Side-chain replacements in a nanobody against a Brassica RING-type E3 ubiquitin transferase

An asparagine in a loop of the target, a RING-type E3 ubiquitin transferase from Brassica, lay amid the binding site, with nonpolar residues and acidic helix positions nearby. The binder was a nanobody of 123 residues. All structures and outcomes described here were predicted by a model, and none was measured.

Target sequence: MYRFFFQVPDYLCCNITLEIFRDPVISPSGVTCERAAILEHINKVGKFDPITREKLDPSKLVPNLAIKEAVAAYLERHVWAYKVGS

Starting nanobody: QVQLVESGGGLVQAGGSLRLSCTASGRTISDFNTAWFRQAPGKERDRVSAIAALFGSTWYHDSVKGRFTISRDNAKNTVYLQMNSLKPEDTAVYYCAAGRIGSRVSESGLDYWGQGTQVTVSS

Numbering runs sequentially along each chain and follows no antibody scheme. At the start, the nanobody's CDR2 loop lay over target Ile16, Thr17, Leu18 and the helix carrying Glu40 and His41. CDR3 reached target Asp10, Tyr11, Asn15, Leu18 and Ile51, while Asn33 of CDR1 hydrogen-bonded to the backbone of target Asn15. Each design made replacements in the template, the best nanobody up to that point, and was compared with it.

The first design, Gly102Glu, replaced a CDR3 glycine that only grazed target Asn15 and Ile51. Predicted binding was stronger, and this became the template. Glu102 packed against target Ile51, and both its backbone and that of neighboring Ile101 formed hydrogen bonds to target Asn15. Replacing the flexible glycine may have steadied the loop while adding packing surface.

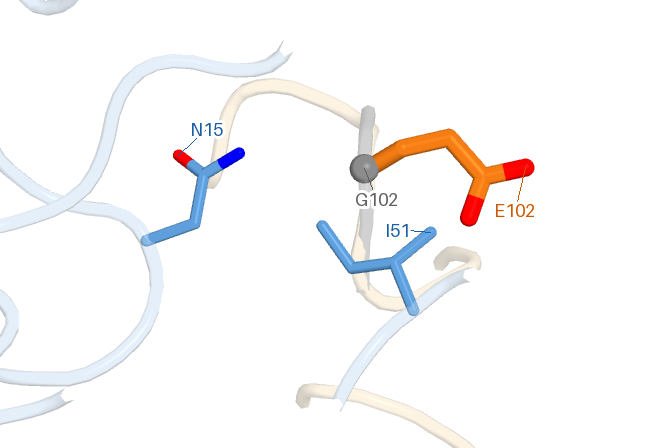
Gly102Glu beside target Asn15 and Ile51, with the old side chain in gray, the new one in orange and target residues in blue. Dashes in these pictures mark polar contacts in a single prediction; the discussion ignores those that don't recur across predictions.

Ile101Trp and Ser106Lys were combined in CDR3. Ile101 had bonded to target Asn15 and packed on target Ile51, and Ser106 had hydrogen-bonded to target Asp10. The modelled interaction got much weaker, and neither new residue could be placed reliably. Both are much larger than those they replaced, so crowding at either position could have been responsible.

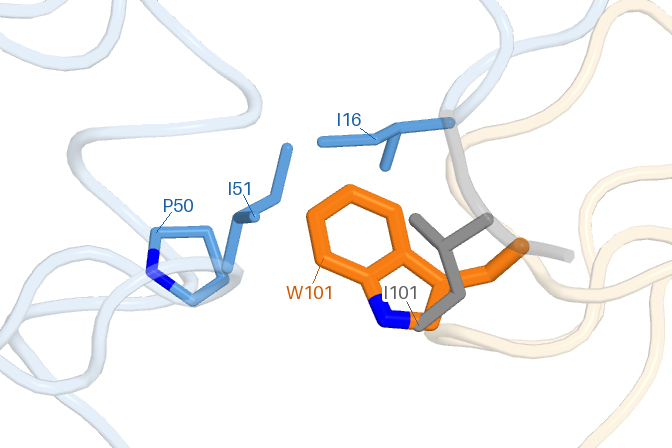
Ile101Trp with target Ile16, Pro50 and Ile51.

Thr34Val altered a CDR1 residue with no lasting contact with the target. The prediction was essentially unchanged, and the template was kept. Valine, similar in shape to threonine, also stayed clear of the interface.

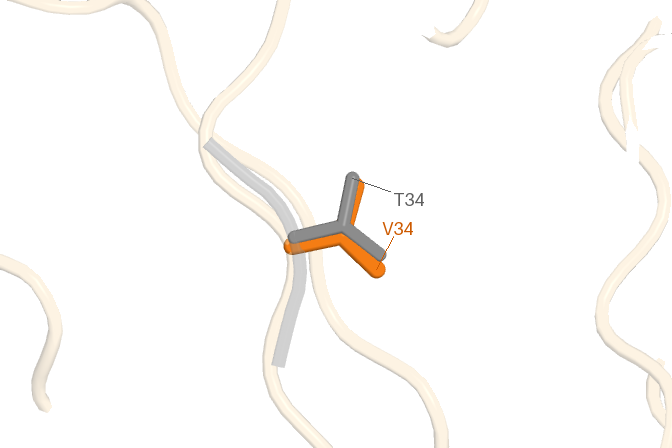
Thr34Val, with no target residue near enough to be drawn.

The next design paired Ile51Phe in the nanobody's CDR2 with Ser106Asn. The isoleucine had brushed target Leu18, and the serine had bonded to target Asp10. It came out behind in the prediction. The new residues kept those contacts, and nanobody Ser57 gained a hydrogen bond to the backbone of target Ile16, but Asn33, Ile101 and Glu102 lost their bonds to target Asn15. One or both replacements probably shifted the loops around that asparagine.

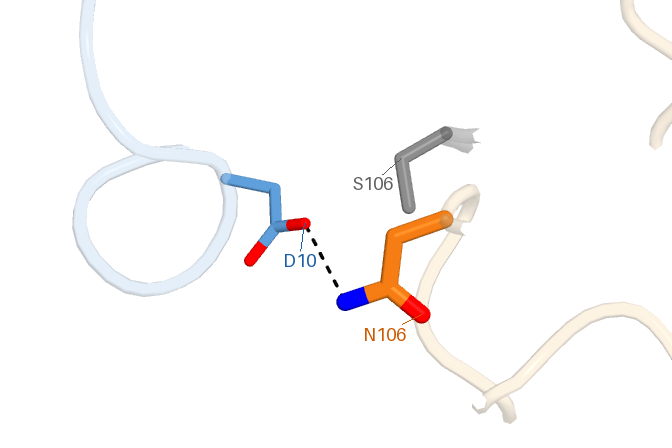
Ser106Asn with target Asp10.

Ile101Ala and Ser103Gly shortened two CDR3 residues whose backbones bonded to target Asn15, the isoleucine also packing on target Ile51. The predicted effect was negative. Gly103 kept its bond, but Ala101 only skimmed its former partners. Elsewhere, Asn33 lost its bond to target Asn15 and Phe55 left target Glu40, although Ser57 again bonded to target Ile16. Reduced packing and a looser loop were both plausible causes.

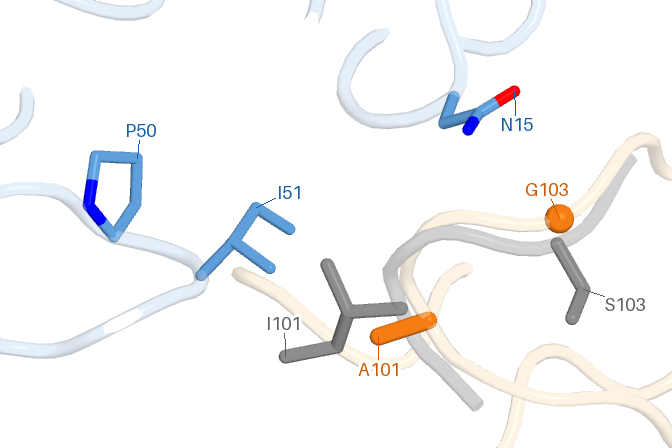
Ile101Ala and Ser103Gly with target Asn15, Pro50 and Ile51.

Ser57Arg lengthened a CDR2 residue that rested on target Thr17. Predicted binding stayed about the same, so the replacement was not retained. Arginine kept that contact and formed a salt bridge with target Glu40. Exposed charge pairs often repay little more than the cost of displacing water and ordering a long side chain, which may have applied here.

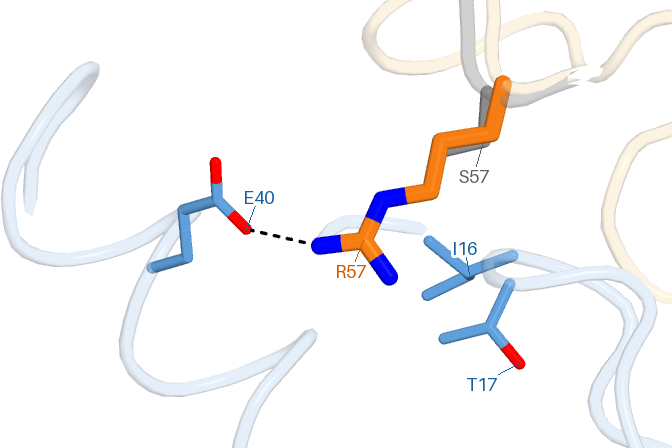
Ser57Arg with target Ile16, Thr17 and Glu40.

Ala52Leu and Leu54Tyr were made together in CDR2, where the alanine packed on target Leu18 and the leucine on target Ile16 and Pro50. This design was far less likely to bind, by the model, which found no dependable position for either residue. The added bulk may not have fitted against the target loop.

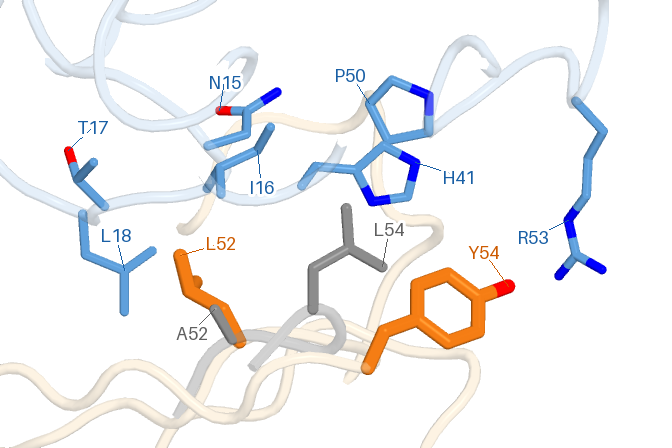
Ala52Leu and Leu54Tyr, overlaid on the template's pose, near target Ile16, Leu18, His41 and Pro50.

Ala50Gln in CDR2 accompanied Ser103Leu in CDR3. Ala50 had lightly touched target Leu18, and the backbone of Ser103 had bonded to target Asn15. Predicted binding was much weaker. The placement of both new residues was uncertain, leaving no contacts to explain the result or divide it between them.

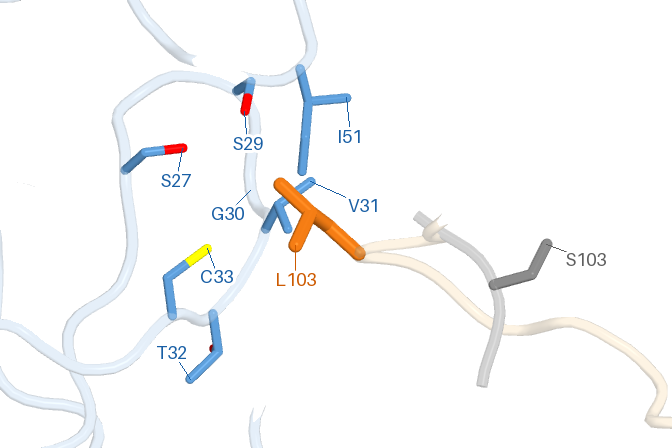
Ser103Leu, overlaid on the template's pose, near target Val31, Thr32, Cys33 and Ile51.

Arg104Trp exchanged a CDR3 arginine that lay against target Asp10 and Tyr11. The predicted effect was neutral, and the template stood. Tryptophan packed on the same pair, while nanobody Val105 lost contact with target Leu18. A large side chain seemed to serve here with or without a positive charge.

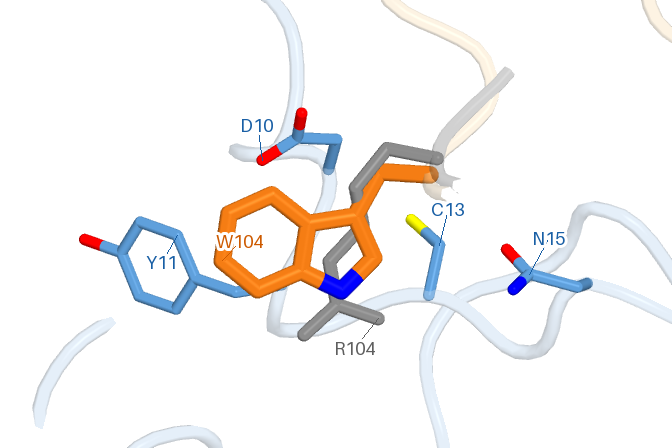
Arg104Trp with target Asp10, Tyr11, Cys13 and Asn15.

Ser106Leu and Ser108Ile replaced two CDR3 serines, the first hydrogen-bonded to target Asp10 and the second just reaching it. The design fell far behind in the prediction, and neither residue had a well-defined position. Nonpolar side chains cannot hydrogen-bond to a carboxylate and may have shielded it from water without compensation.

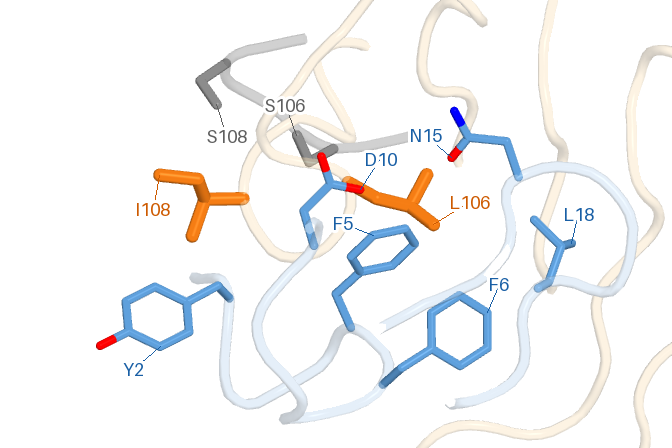
Ser106Leu and Ser108Ile with target Phe5, Phe6, Asp10 and Leu18.

In CDR2, Leu54Phe was joined by Thr58Leu. Leu54 had packed on target Ile16 and Pro50, and Thr58 had grazed target Leu18. The modelled interaction got weaker. Phe54 kept only a slight contact with target Pro50, and Leu58 brushed target Thr17. Nanobody Ala52 and Ser57 gained contacts with target Ile16, but these apparently did not make up for the lost leucine packing.

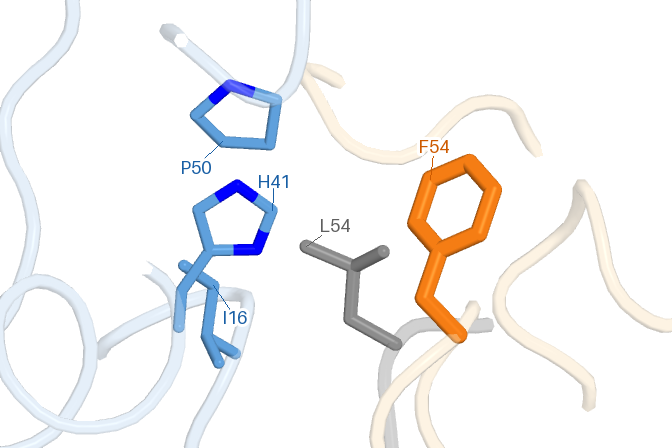
Leu54Phe with target Ile16, His41 and Pro50.

Phe55Met in CDR2 was combined with Ile101Val. Phe55 had rested on target Glu40 and His41, and Ile101 had engaged target Asn15 and Ile51. The design came out level with the template in the prediction and was not carried forward. Valine preserved the isoleucine's contacts, methionine kept only target Glu40, and Ser57 bonded to target Ile16. Both replacements appeared tolerable, although opposing effects could have cancelled.

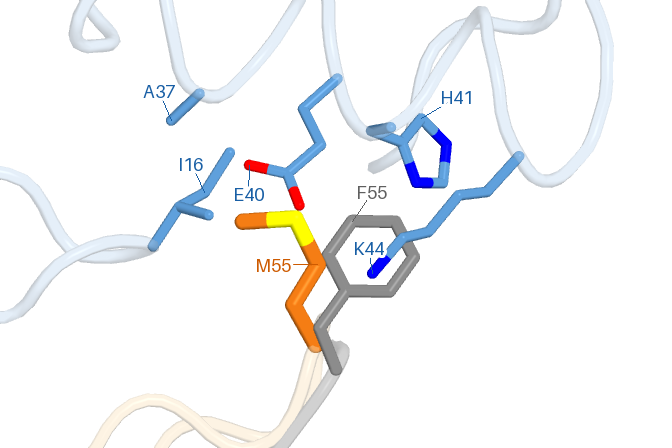
Phe55Met with target Ile16, Ala37, Glu40, His41 and Lys44.

Ala52Asn, made alone, changed the alanine that packed on target Leu18. Predicted binding was weaker, and the asparagine could not be placed with confidence. A larger, polar group probably fitted poorly beside the target's nonpolar Ile16 and Leu18.

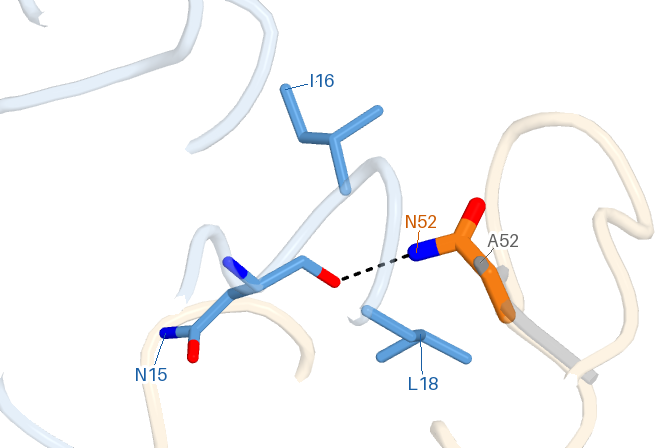
Ala52Asn with target Asn15, Ile16 and Leu18.

Ala52Gly changed the same alanine, this time alongside Phe32Tyr at a CDR1 position with no persistent target contact. The predicted effect was positive, and the design became the template. Gly52 only grazed target Leu18, and Tyr32 remained off the interface, so new contacts did not explain the gain. Glycine may have let CDR2 settle more comfortably, but an indirect effect of the tyrosine could not be excluded.

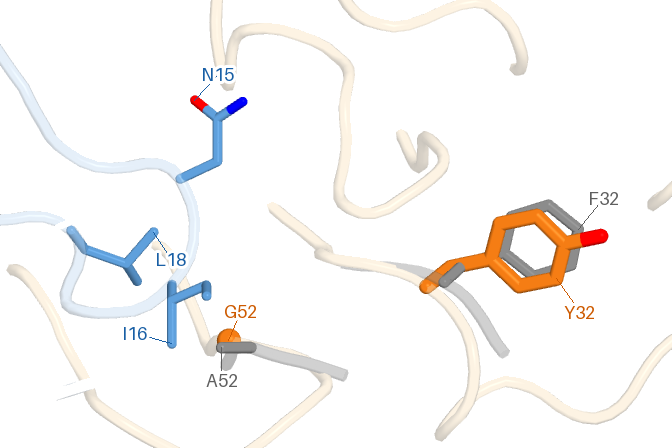
Ala52Gly and Phe32Tyr, with target Asn15, Ile16 and Leu18.

Leu54Trp and Ser57His followed. In this template Leu54 packed on target Ile16, His41 and Pro50, and Ser57 on target Thr17. The modelled interaction got much weaker. His57 and nanobody Ile101 picked up target Ile16, but Trp54 lost it, and Phe55 lost both target Ile16 and Ala37. The larger rings may have pushed this part of CDR2 off its nonpolar patch.

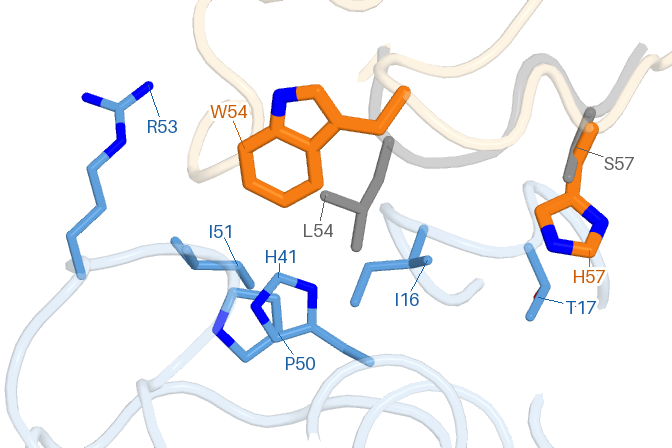
Leu54Trp and Ser57His with target Ile16, Thr17, His41 and Pro50.

Gly52Glu and Ser57Asp put acids where glycine had brushed target Leu18 and serine had lain on target Thr17. By the model, the design was much less likely to bind, and neither residue was reliably positioned. Glu52 may have been too large and polar for its place. Asp57 may also have been repelled by target Glu40, which arginine had reached from that position.

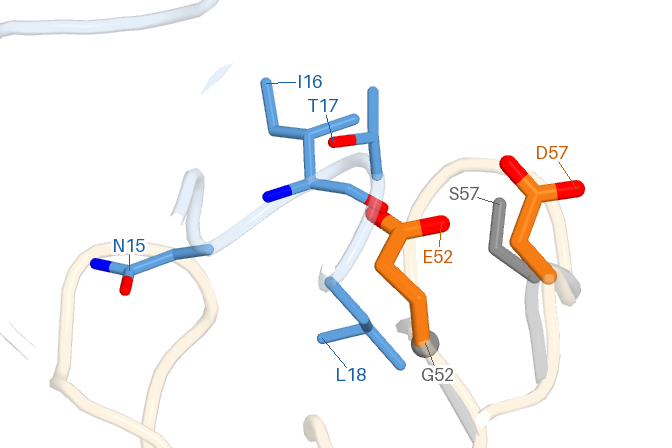
Gly52Glu and Ser57Asp, overlaid on the template's pose, with target Asn15, Ile16, Thr17 and Leu18.

Phe55Leu was paired with Ser103Arg. Phe55 had packed on target Ile16, Ala37, Glu40 and His41, and the backbone of Ser103 had bonded to target Asn15. The design came out ahead in the prediction and became the template. Both new residues preserved those contacts, and Ser57 bonded to the backbone of target Ile16. That bond had also appeared in unimproved designs, so the contacts did not account for the gain, and neither replacement could be credited alone.

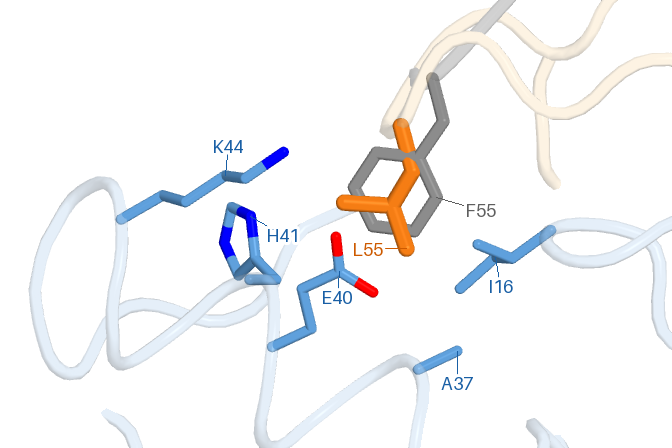
Phe55Leu with target Ile16, Ala37, Glu40, His41 and Lys44.

This was the best design overall, carrying Phe32Tyr, Ala52Gly, Phe55Leu, Gly102Glu and Ser103Arg. Its predicted binding was far stronger than that of the starting nanobody, and its interface was modelled with moderate confidence.

Final nanobody: QVQLVESGGGLVQAGGSLRLSCTASGRTISDYNTAWFRQAPGKERDRVSAIGALLGSTWYHDSVKGRFTISRDNAKNTVYLQMNSLKPEDTAVYYCAAGRIERRVSESGLDYWGQGTQVTVSS

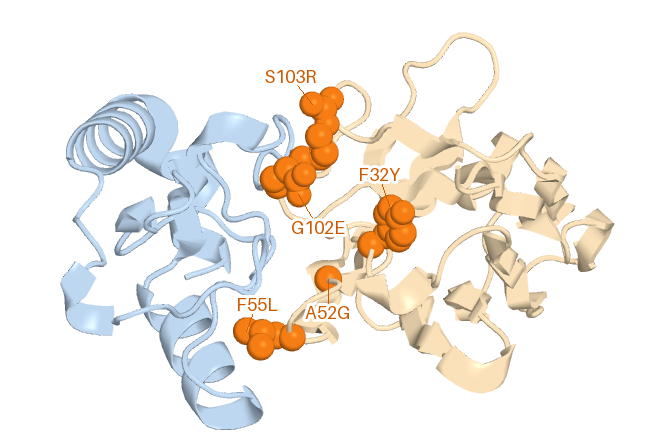
The final complex, with the target in pale blue, the nanobody in pale orange and side chains that differ from the start as orange spheres.

The predictions favored a binder that surrounds target Asn15 with hydrogen bonds, from Asn33 and the CDR3 backbone at positions 101 to 103. Glutamate was preferred to glycine at 102, and isoleucine or valine suited 101, with both positions packing on target Ile51. Near target Asp10, the favored arrangement was a small hydrogen-bonding serine at 106 and a large residue at 104, where the final arginine formed a salt bridge. In CDR2, the model favored leucines at 54 and 55 over the patch around target Ile16 and His41, and glycine or alanine at 52. Serine sufficed at 57, while Trp59 and Val105 covered target Leu18.

The predictions argued against larger residues at binder position 52, aromatic rings at 54, tryptophan or alanine at 101, an acid at 57 and replacement of Ser106. Apart from asparagine at 52, these were tested only in pairs, so the individual warnings remain inferences.